# Fitting a minibinder to the mRNA interferase HigB

The surface of the bacterial mRNA interferase HigB that this binder covers is built from strands flanked by helical segments. The strands expose leucine, isoleucine and valine among polar and charged side chains, and a glycine loop leads into a highly charged helix.

Target sequence: MQVLGKDKLVDFYKKHANVKSALEAWVSEAQSACWKTPQDIKDRYRSADFLDGNRVVFNIKGNHYRLVVKVRYQNGIAVIEWVGTHAQYDKQRF

Starting minibinder, 90 residues: GSASAKEIYNAQQKLSKKVLKLLKKLIKQGKSISEILNDAEKFIKDYMKKDKIFRKVEGTKAYENAEDNVLGVVLKVLIPLEKKKEAAKQ

Predicted starting complex, target first:
């Protein structure tokens, strides 16, 4: 996948240093992957949630952090829309 | 809808040219990739809601495809720019 919006991750782990390597690992895996369907994501990320509008919610570092990504399967593009703590995610409306 | 495929294509091309001008401005202002993408998406949505041709096909697959095609133009600019910014940090 081509991953776009990685600046949101950099801004987040400047404030949450303990998540940096987990987010970098996610980026590396996503850039090496070819996600053609939601099932391709589910096969690797069993705890991922699938929302409307081709949004996928990833659990990062167990249940501590959430990563929201819009996946354009036809273009092979993953756009990072949001990253935050579990508590911050519970206050969001996706 | 009462808009032809040719009318939709022409409106899409006009919007794409406007979006490319917006991208050049935002890049020159030093905005982040995420900021540029958010501003471009808002501009596209706002433009299409007001445009006489796109309004004729609002709520249809033709409207969605046109929006997606213009976003594709944005992504073709932003993907190489993000890679270049990453290389410059090394």
């Amino acid at each position: 996948m081509q991953v776009l919006g990685k600046d949101k991750l950099v801004d987040f782990y400047k404030k949450h240093a303990n998540v940096k390597s987990a987010l970098e690992a996610w980026v590396s895996e996503a850039q090496s992957a070819c996600w053609k369907t939601p099932q391709d994501i589910k096969d690797r990320y069993r705890s991922a949630d699938f929302l409307d509008g081709n949004r996928v919610v990833f659990n990062i570092k167990g249940n501590h952090y959430r990563l929201v990504v819009k996946v354009r399967y036809q273009n092979g593009i993953a756009v990072i829309e949001w990253v935050g703590t579990h508590a911050q995610y519970d206050k969001q409306r996706f | 809808g009462s808009a032809s495929a040719k009318e939709i294509y022409n409106a899409q091309q006009k919007l794409s040219k406007k979006v490319l001008k917006l991208l050049k401005k935002l890049i020159k202002q030093g905005k982040s990739i995420s900021e540029i993408l958010n501003d471009a998406e808002k501009f596209i949505k706002d433009y299409m809601k007001k445009d006489k041709i796109f309004r004729k096909v609002e709520g249809t697959k033709a409207y969605e495809n046109a929006e997606d095609n213009v976003l594709g133009v944005v992504l073709k600019v932003l993907i190489p720019l993000e890679k270049k910014k990453e290389a410059a940090k090394q």

Initially, the binder's second helix sets Ile33 against target Leu4. Its fourth helix lays Leu75 and Ile79 on target Ile77, between salt bridges to target Arg72 and Lys6.

All structures and outcomes are computed, not measured, and reflect how a structure prediction model rates each variant's interface. Every design makes substitutions in the best binder so far, called the reference, and is compared with it.

## Design 1: Leu37Tyr

With Leu37Tyr, predicted binding is stronger, and this design becomes the reference. Leucine, on the second helix, only grazes target Leu4 and Val79, whereas tyrosine rests against Val79, probably because it reaches farther. Nearby binder residues gain polar contacts with target Lys70, Ile80 and Glu81, while hydrogen bonds to target Asp7 are lost.

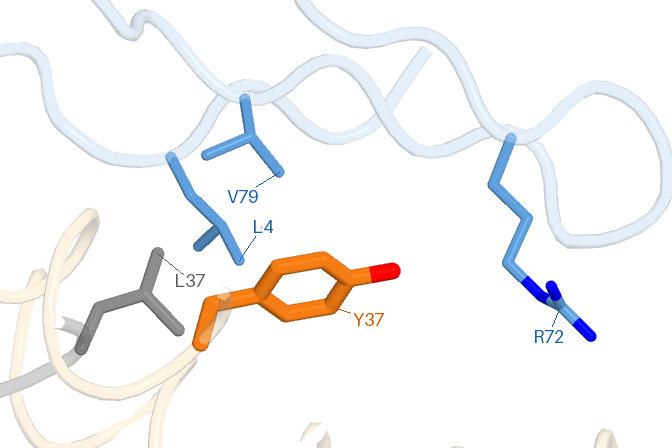
Leu37Tyr, with the old side chain gray, the new one orange, and target Leu4, Arg72 and Val79 blue. The close-ups each come from a single predicted structure, whose polar contacts are dashed; the text counts only contacts that most of the models share.

## Design 2: Asp68Asn, Leu75Phe, Ile79Lys, Glu86Met

Together, Asp68Asn, Leu75Phe, Ile79Lys and Glu86Met leave predicted affinity about the same, so the reference stays. Along the fourth helix, Asn68 trades a salt bridge with target Arg72 for hydrogen bonds, and Met86 trades one with target Lys6 for packing. Phe75 meets target Gln2 and Leu4, while Lys79 loses isoleucine's contact with Gln2. Gains and losses may cancel.

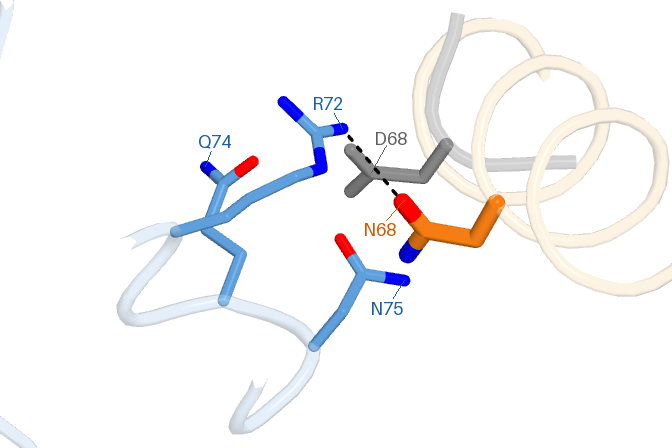
Asp68Asn beside target Arg72, Gln74 and Asn75.

## Design 3: Leu75Phe

Leu75Phe alone is expected to give a far stronger binder and is carried forward. Leucine leans only on target Ile77, but phenylalanine also reaches target Leu4, Arg72 and Asn75. The broad ring appears to fill this space better, a benefit the accompanying substitutions may mask in design 2.

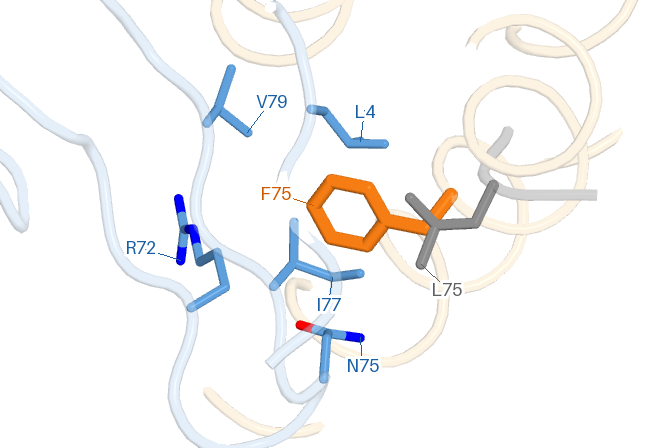
Leu75Phe among target Leu4, Arg72, Asn75, Ile77 and Val79.

## Design 4: Ser32Gln

Ser32Gln makes little difference to predicted binding and is not kept. Serine, in a binder loop, hardly reaches target Asp7. Glutamine hydrogen-bonds to target Asp7 and Asp11, but binder Ile33 loses contact with target Leu4. Hydrogen bonds that merely replace bonds to water often add little.

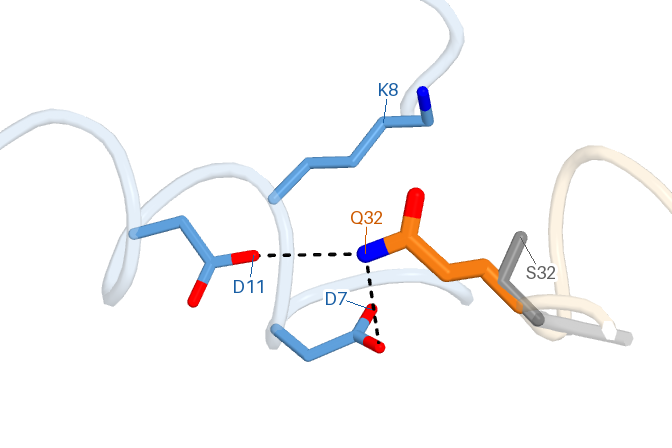
Ser32Gln near target Asp7, Lys8 and Asp11.

## Design 5: Ala5Pro, Glu64Lys, Asp68Asn, Glu82Asn

Combining Ala5Pro, Glu64Lys, Asp68Asn and Glu82Asn weakens predicted binding, and the reference stands. Asn68 gives up the salt bridge to target Arg72. Asn82 still hydrogen-bonds to the target backbone at Gly5, but no longer at Lys6. Binder positions 5 and 64 make no lasting target contact, although proline could disturb the first helix. No single cause is isolated.

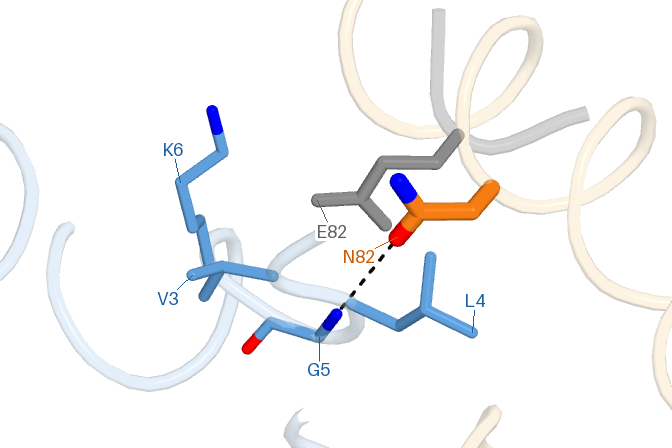
Glu82Asn alongside target Val3, Leu4, Gly5 and Lys6.

## Design 6: Ser34Tyr, Glu82Asp

With Ser34Tyr and Glu82Asp, predicted affinity rises, and both enter the reference. Serine touches target Lys8, whereas tyrosine lies against target Val79 and Glu81, hydrogen-bonding to the latter. The shorter Asp82 holds target Leu4 and Gly5 but releases Lys6, and binder Lys89 gains a salt bridge to target Asp11. Wider coverage of the strands may explain the pair's gain.

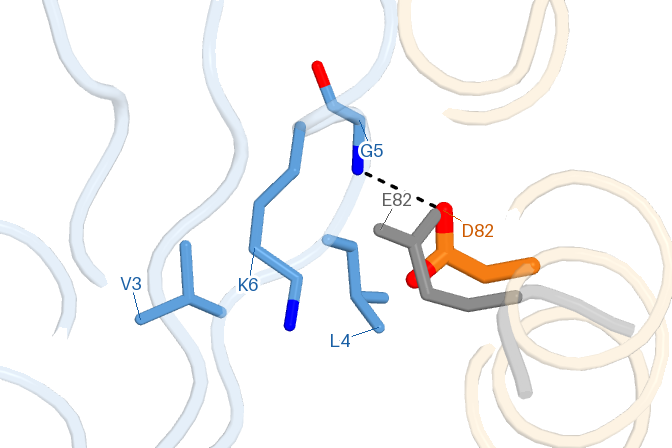
Glu82Asp alongside target Val3, Leu4, Gly5 and Lys6.

## Design 7: Leu78Val, Lys89Ile

The pair Leu78Val and Lys89Ile is disfavored by the calculation and dropped. Binder position 78 only brushes target Leu4 either way. Ile89, near the fourth helix's end, touches target Asp7 and Val10 but cannot form lysine's salt bridge with Asp11. Removing a positive charge beside these acidic residues is a plausible cost.

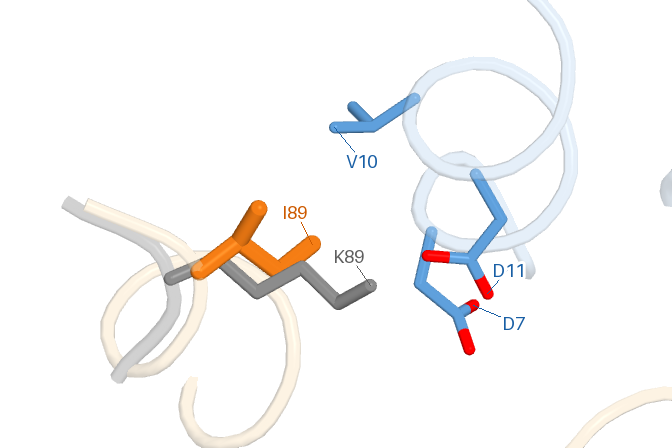
Lys89Ile facing target Asp7, Val10 and Asp11.

## Design 8: Phe75Ser

Phe75Ser makes predicted binding far weaker, so phenylalanine stays. Serine retains contact with target Ile77 but loses Leu4, Arg72 and Asn75. With nothing to compensate, this small polar side chain probably leaves the middle of the interface poorly filled.

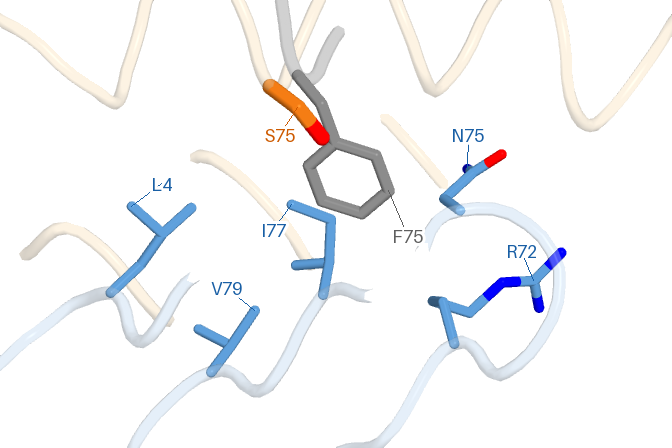
Phe75Ser among target Leu4, Arg72, Asn75, Ile77 and Val79.

## Design 9: Asp68Asn, Leu71Phe, Lys85Ile, Glu86Leu

The design carrying Asp68Asn, Leu71Phe, Lys85Ile and Glu86Leu is more likely to bind, by the model, and becomes the reference. Asn68 replaces a salt bridge with hydrogen bonds to target Arg72 and Gln74, and Phe71 takes over leucine's contact with Arg72. Ile85 newly reaches target Asp7, while Leu86 lies against target Lys6 in place of another salt bridge. Charged side chains also offer carbon surface, so packing along them may benefit this set.

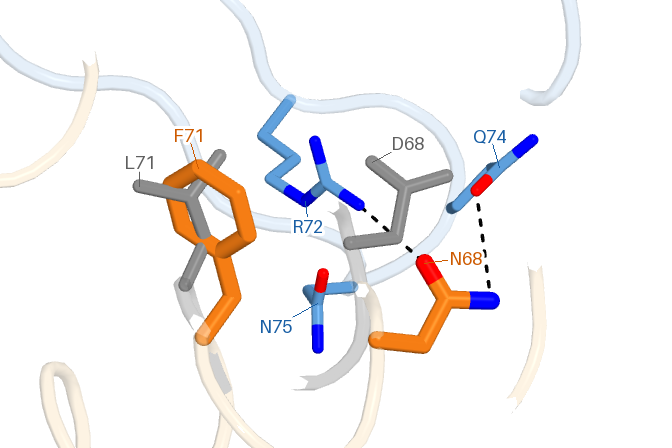
Asp68Asn and Leu71Phe beside target Arg72, Gln74 and Asn75.

## Design 10: Ile33Phe

With Ile33Phe, predicted affinity falls sharply, and isoleucine is retained. It fits against target Leu4 and Gly5, whereas phenylalanine touches only Leu4. Neighboring binder Tyr34 also loses its packing against target Val79 and Ile80, suggesting that the ring is too bulky here and displaces the second helix.

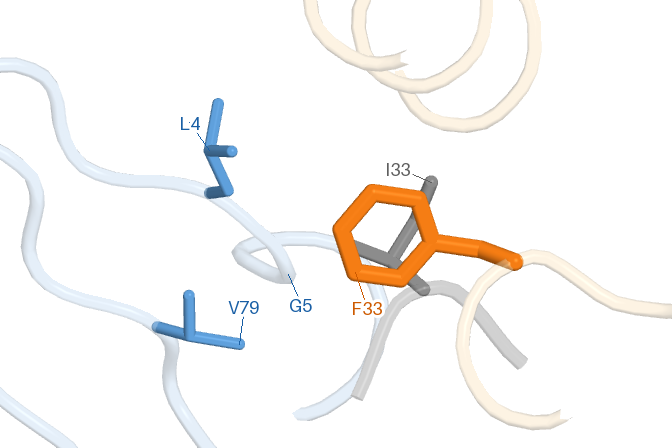
Ile33Phe near target Leu4, Gly5 and Val79.

## Design 11: Glu67Arg, Phe71Leu

Glu67Arg with Phe71Leu is expected to give a weaker binder, so neither is kept. Both positions largely let go of target Arg72, one losing a salt bridge and the other its ring contact. An acid and an aromatic face suit arginine's flat, positive group, so either loss could matter.

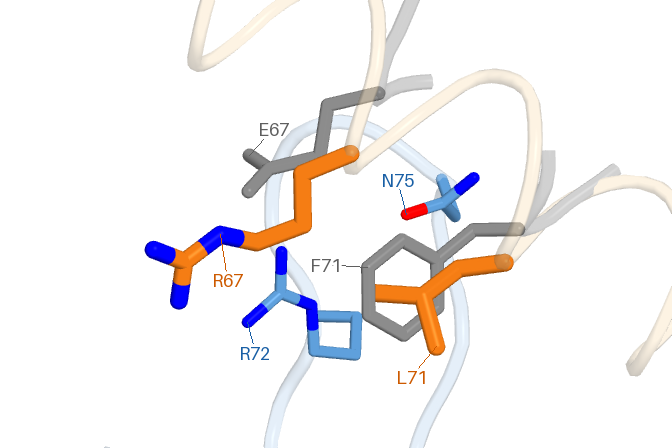
Glu67Arg and Phe71Leu near target Arg72 and Asn75.

## Design 12: Ile33Arg, Glu64Val, Glu67Asp, Phe75Tyr

Ile33Arg, Glu64Val, Glu67Asp and Phe75Tyr together are strongly disfavored by the calculation and discarded. The model cannot place this binder reliably, so new contacts cannot explain the result. One possible cause is the long, charged arginine where isoleucine meets target Leu4 and Gly5.

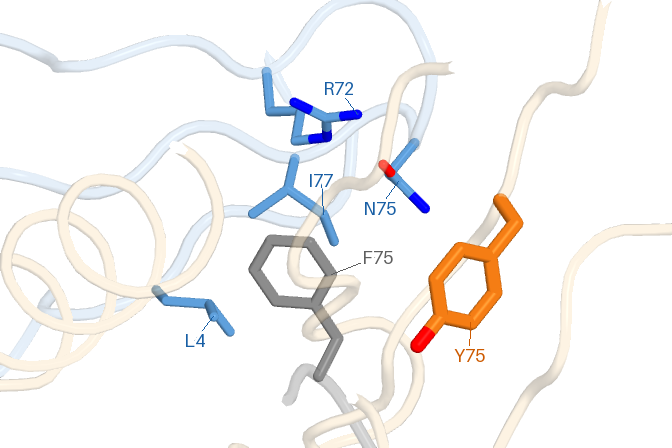
Phe75Tyr, with the variant laid onto the reference pose, among target Leu4, Arg72, Asn75 and Ile77.

## Design 13: Ser32Gln

On the current reference, Ser32Gln leaves predicted binding essentially unchanged and is set aside. Glutamine hydrogen-bonds to target Lys8, which serine only skims, but binder Ile33 loses its packing against target Leu4 and Gly5, perhaps offsetting the gain.

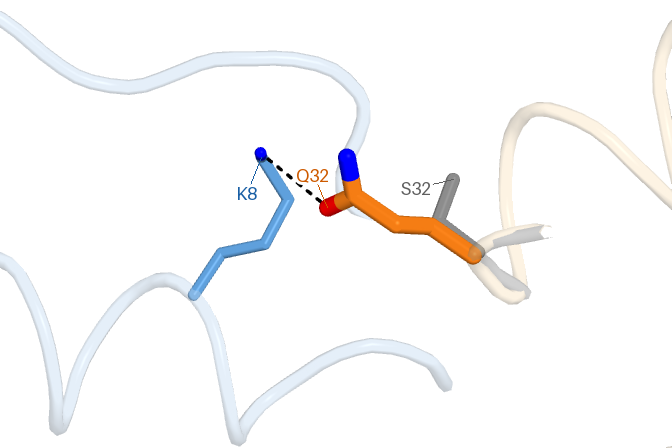
Ser32Gln beside target Lys8.

## Design 14: Ser32Asp, Asn68Tyr, Phe75Gln, Ile85Asn

With Ser32Asp, Asn68Tyr, Phe75Gln and Ile85Asn, predicted affinity holds about level, and the reference remains. Of phenylalanine's partners, Gln75 keeps only target Ile77. Meanwhile, Asp32 forms a salt bridge with target Lys8, Tyr68 lies against target Gln74 and Asn75, and Asn85 maintains contact with target Asp7. Glutamine may fill more space than serine does in design 8, or the other substitutions may compensate; the contacts do not settle which.

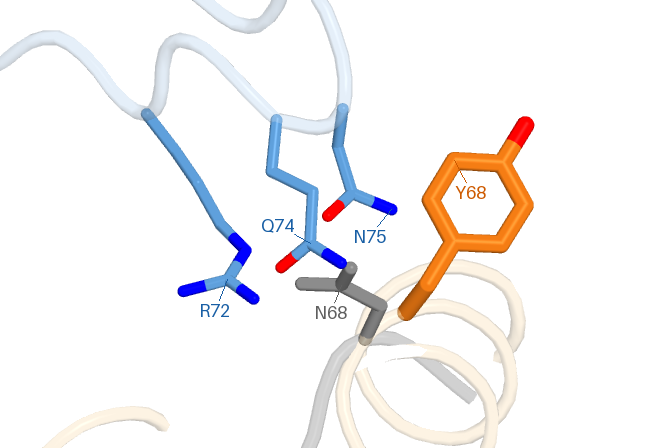
Asn68Tyr beside target Arg72, Gln74 and Asn75.

## Design 15: Ile33Leu, Glu41Trp, Asp82Val, Lys89Glu

Ile33Leu, Glu41Trp, Asp82Val and Lys89Glu make the design far less likely to bind, by the model, and none is retained. No dependable arrangement of the complex emerges. Chemically, the set removes the groups that pair with target Lys70 and Asp11 and hydrogen-bond to Gly5, and Glu89 might repel the target's acidic residues.

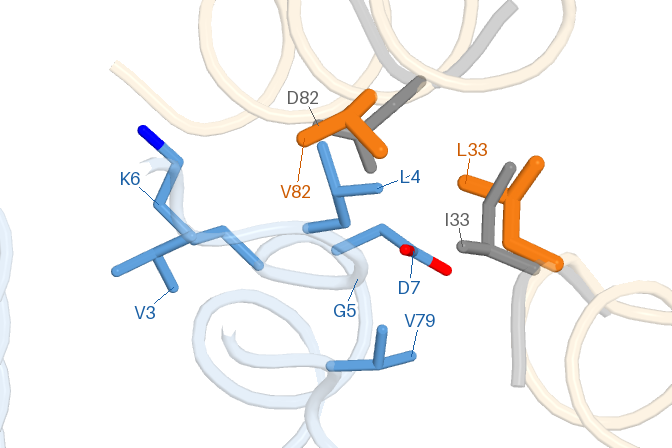
Asp82Val and Ile33Leu, with the variant laid onto the reference pose, near target Leu4, Gly5, Asp7 and Val79.

## Design 16: Glu64Thr

Glu64Thr is neither favored nor disfavored by the calculation, so glutamate stays. Both side chains make only glancing contact with target Gln74, suggesting a peripheral position.

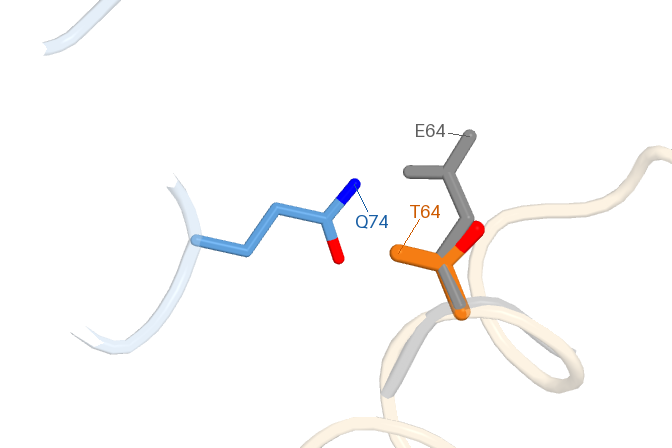
Glu64Thr near target Gln74.

## Design 17: Asn68Tyr

Asn68Tyr alone leaves predicted binding much as it is and is not adopted. Tyrosine gives up hydrogen bonds to target Arg72 and Gln74, keeps the backbone bond to target Asn75, and adds packing there. The exchange appears roughly even.

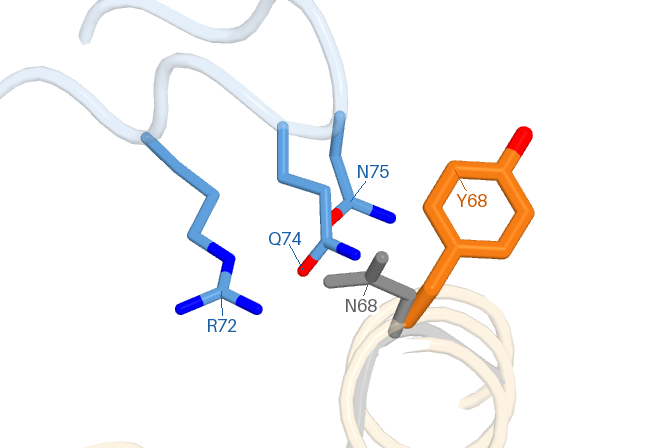
Asn68Tyr next to target Arg72, Gln74 and Asn75.

## What HigB wants from a binder

Design 9 is the best overall, with far stronger predicted binding than the start. It carries Ser34Tyr, Leu37Tyr, Asp68Asn, Leu71Phe, Leu75Phe, Glu82Asp, Lys85Ile and Glu86Leu.

Final sequence: GSASAKEIYNAQQKLSKKVLKLLKKLIKQGKSIYEIYNDAEKFIKDYMKKDKIFRKVEGTKAYENAENNVFGVVFKVLIPLDKKILAAKQ

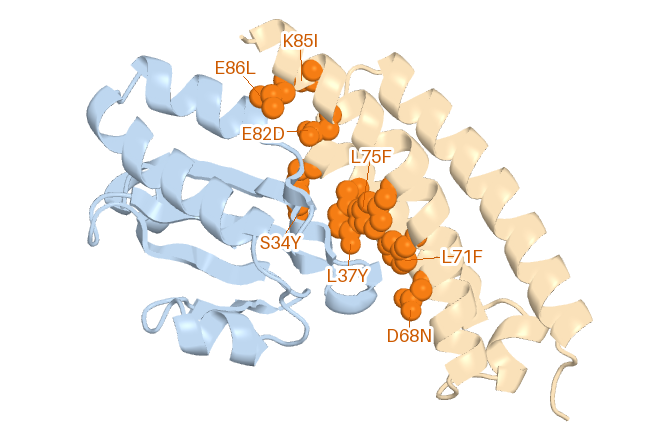
The final complex, with the target pale blue, the binder pale orange, and side chains that differ from the start as orange spheres.

The predictions favor aromatic side chains over the target's nonpolar strand residues. The clearest cases are binder Phe75, on target Leu4 and Ile77, and binder Tyr37, on target Val79. Binder Tyr34 extends this coverage, though its support comes from a paired change. Beside target Gly5, they prefer isoleucine to phenylalanine at binder position 33.

Around this core, the evidence comes mostly from combined substitutions. The favored binder surrounds target Arg72 with acidic Glu67, aromatic Phe71 and polar Asn68, although tyrosine does about as well at 68. It pairs Glu41 with target Lys70 and Lys89 with target Asp11, offers Asp82 to the backbone of target Gly5, and rests nonpolar Ile85 and Leu86 against target Asp7 and Lys6.

The predictions argue against a bulky ring at binder position 33, serine at 75 and, less certainly, losing the complementary charges at 67 and 89. Extra hydrogen bonds from position 32 bring no computed advantage.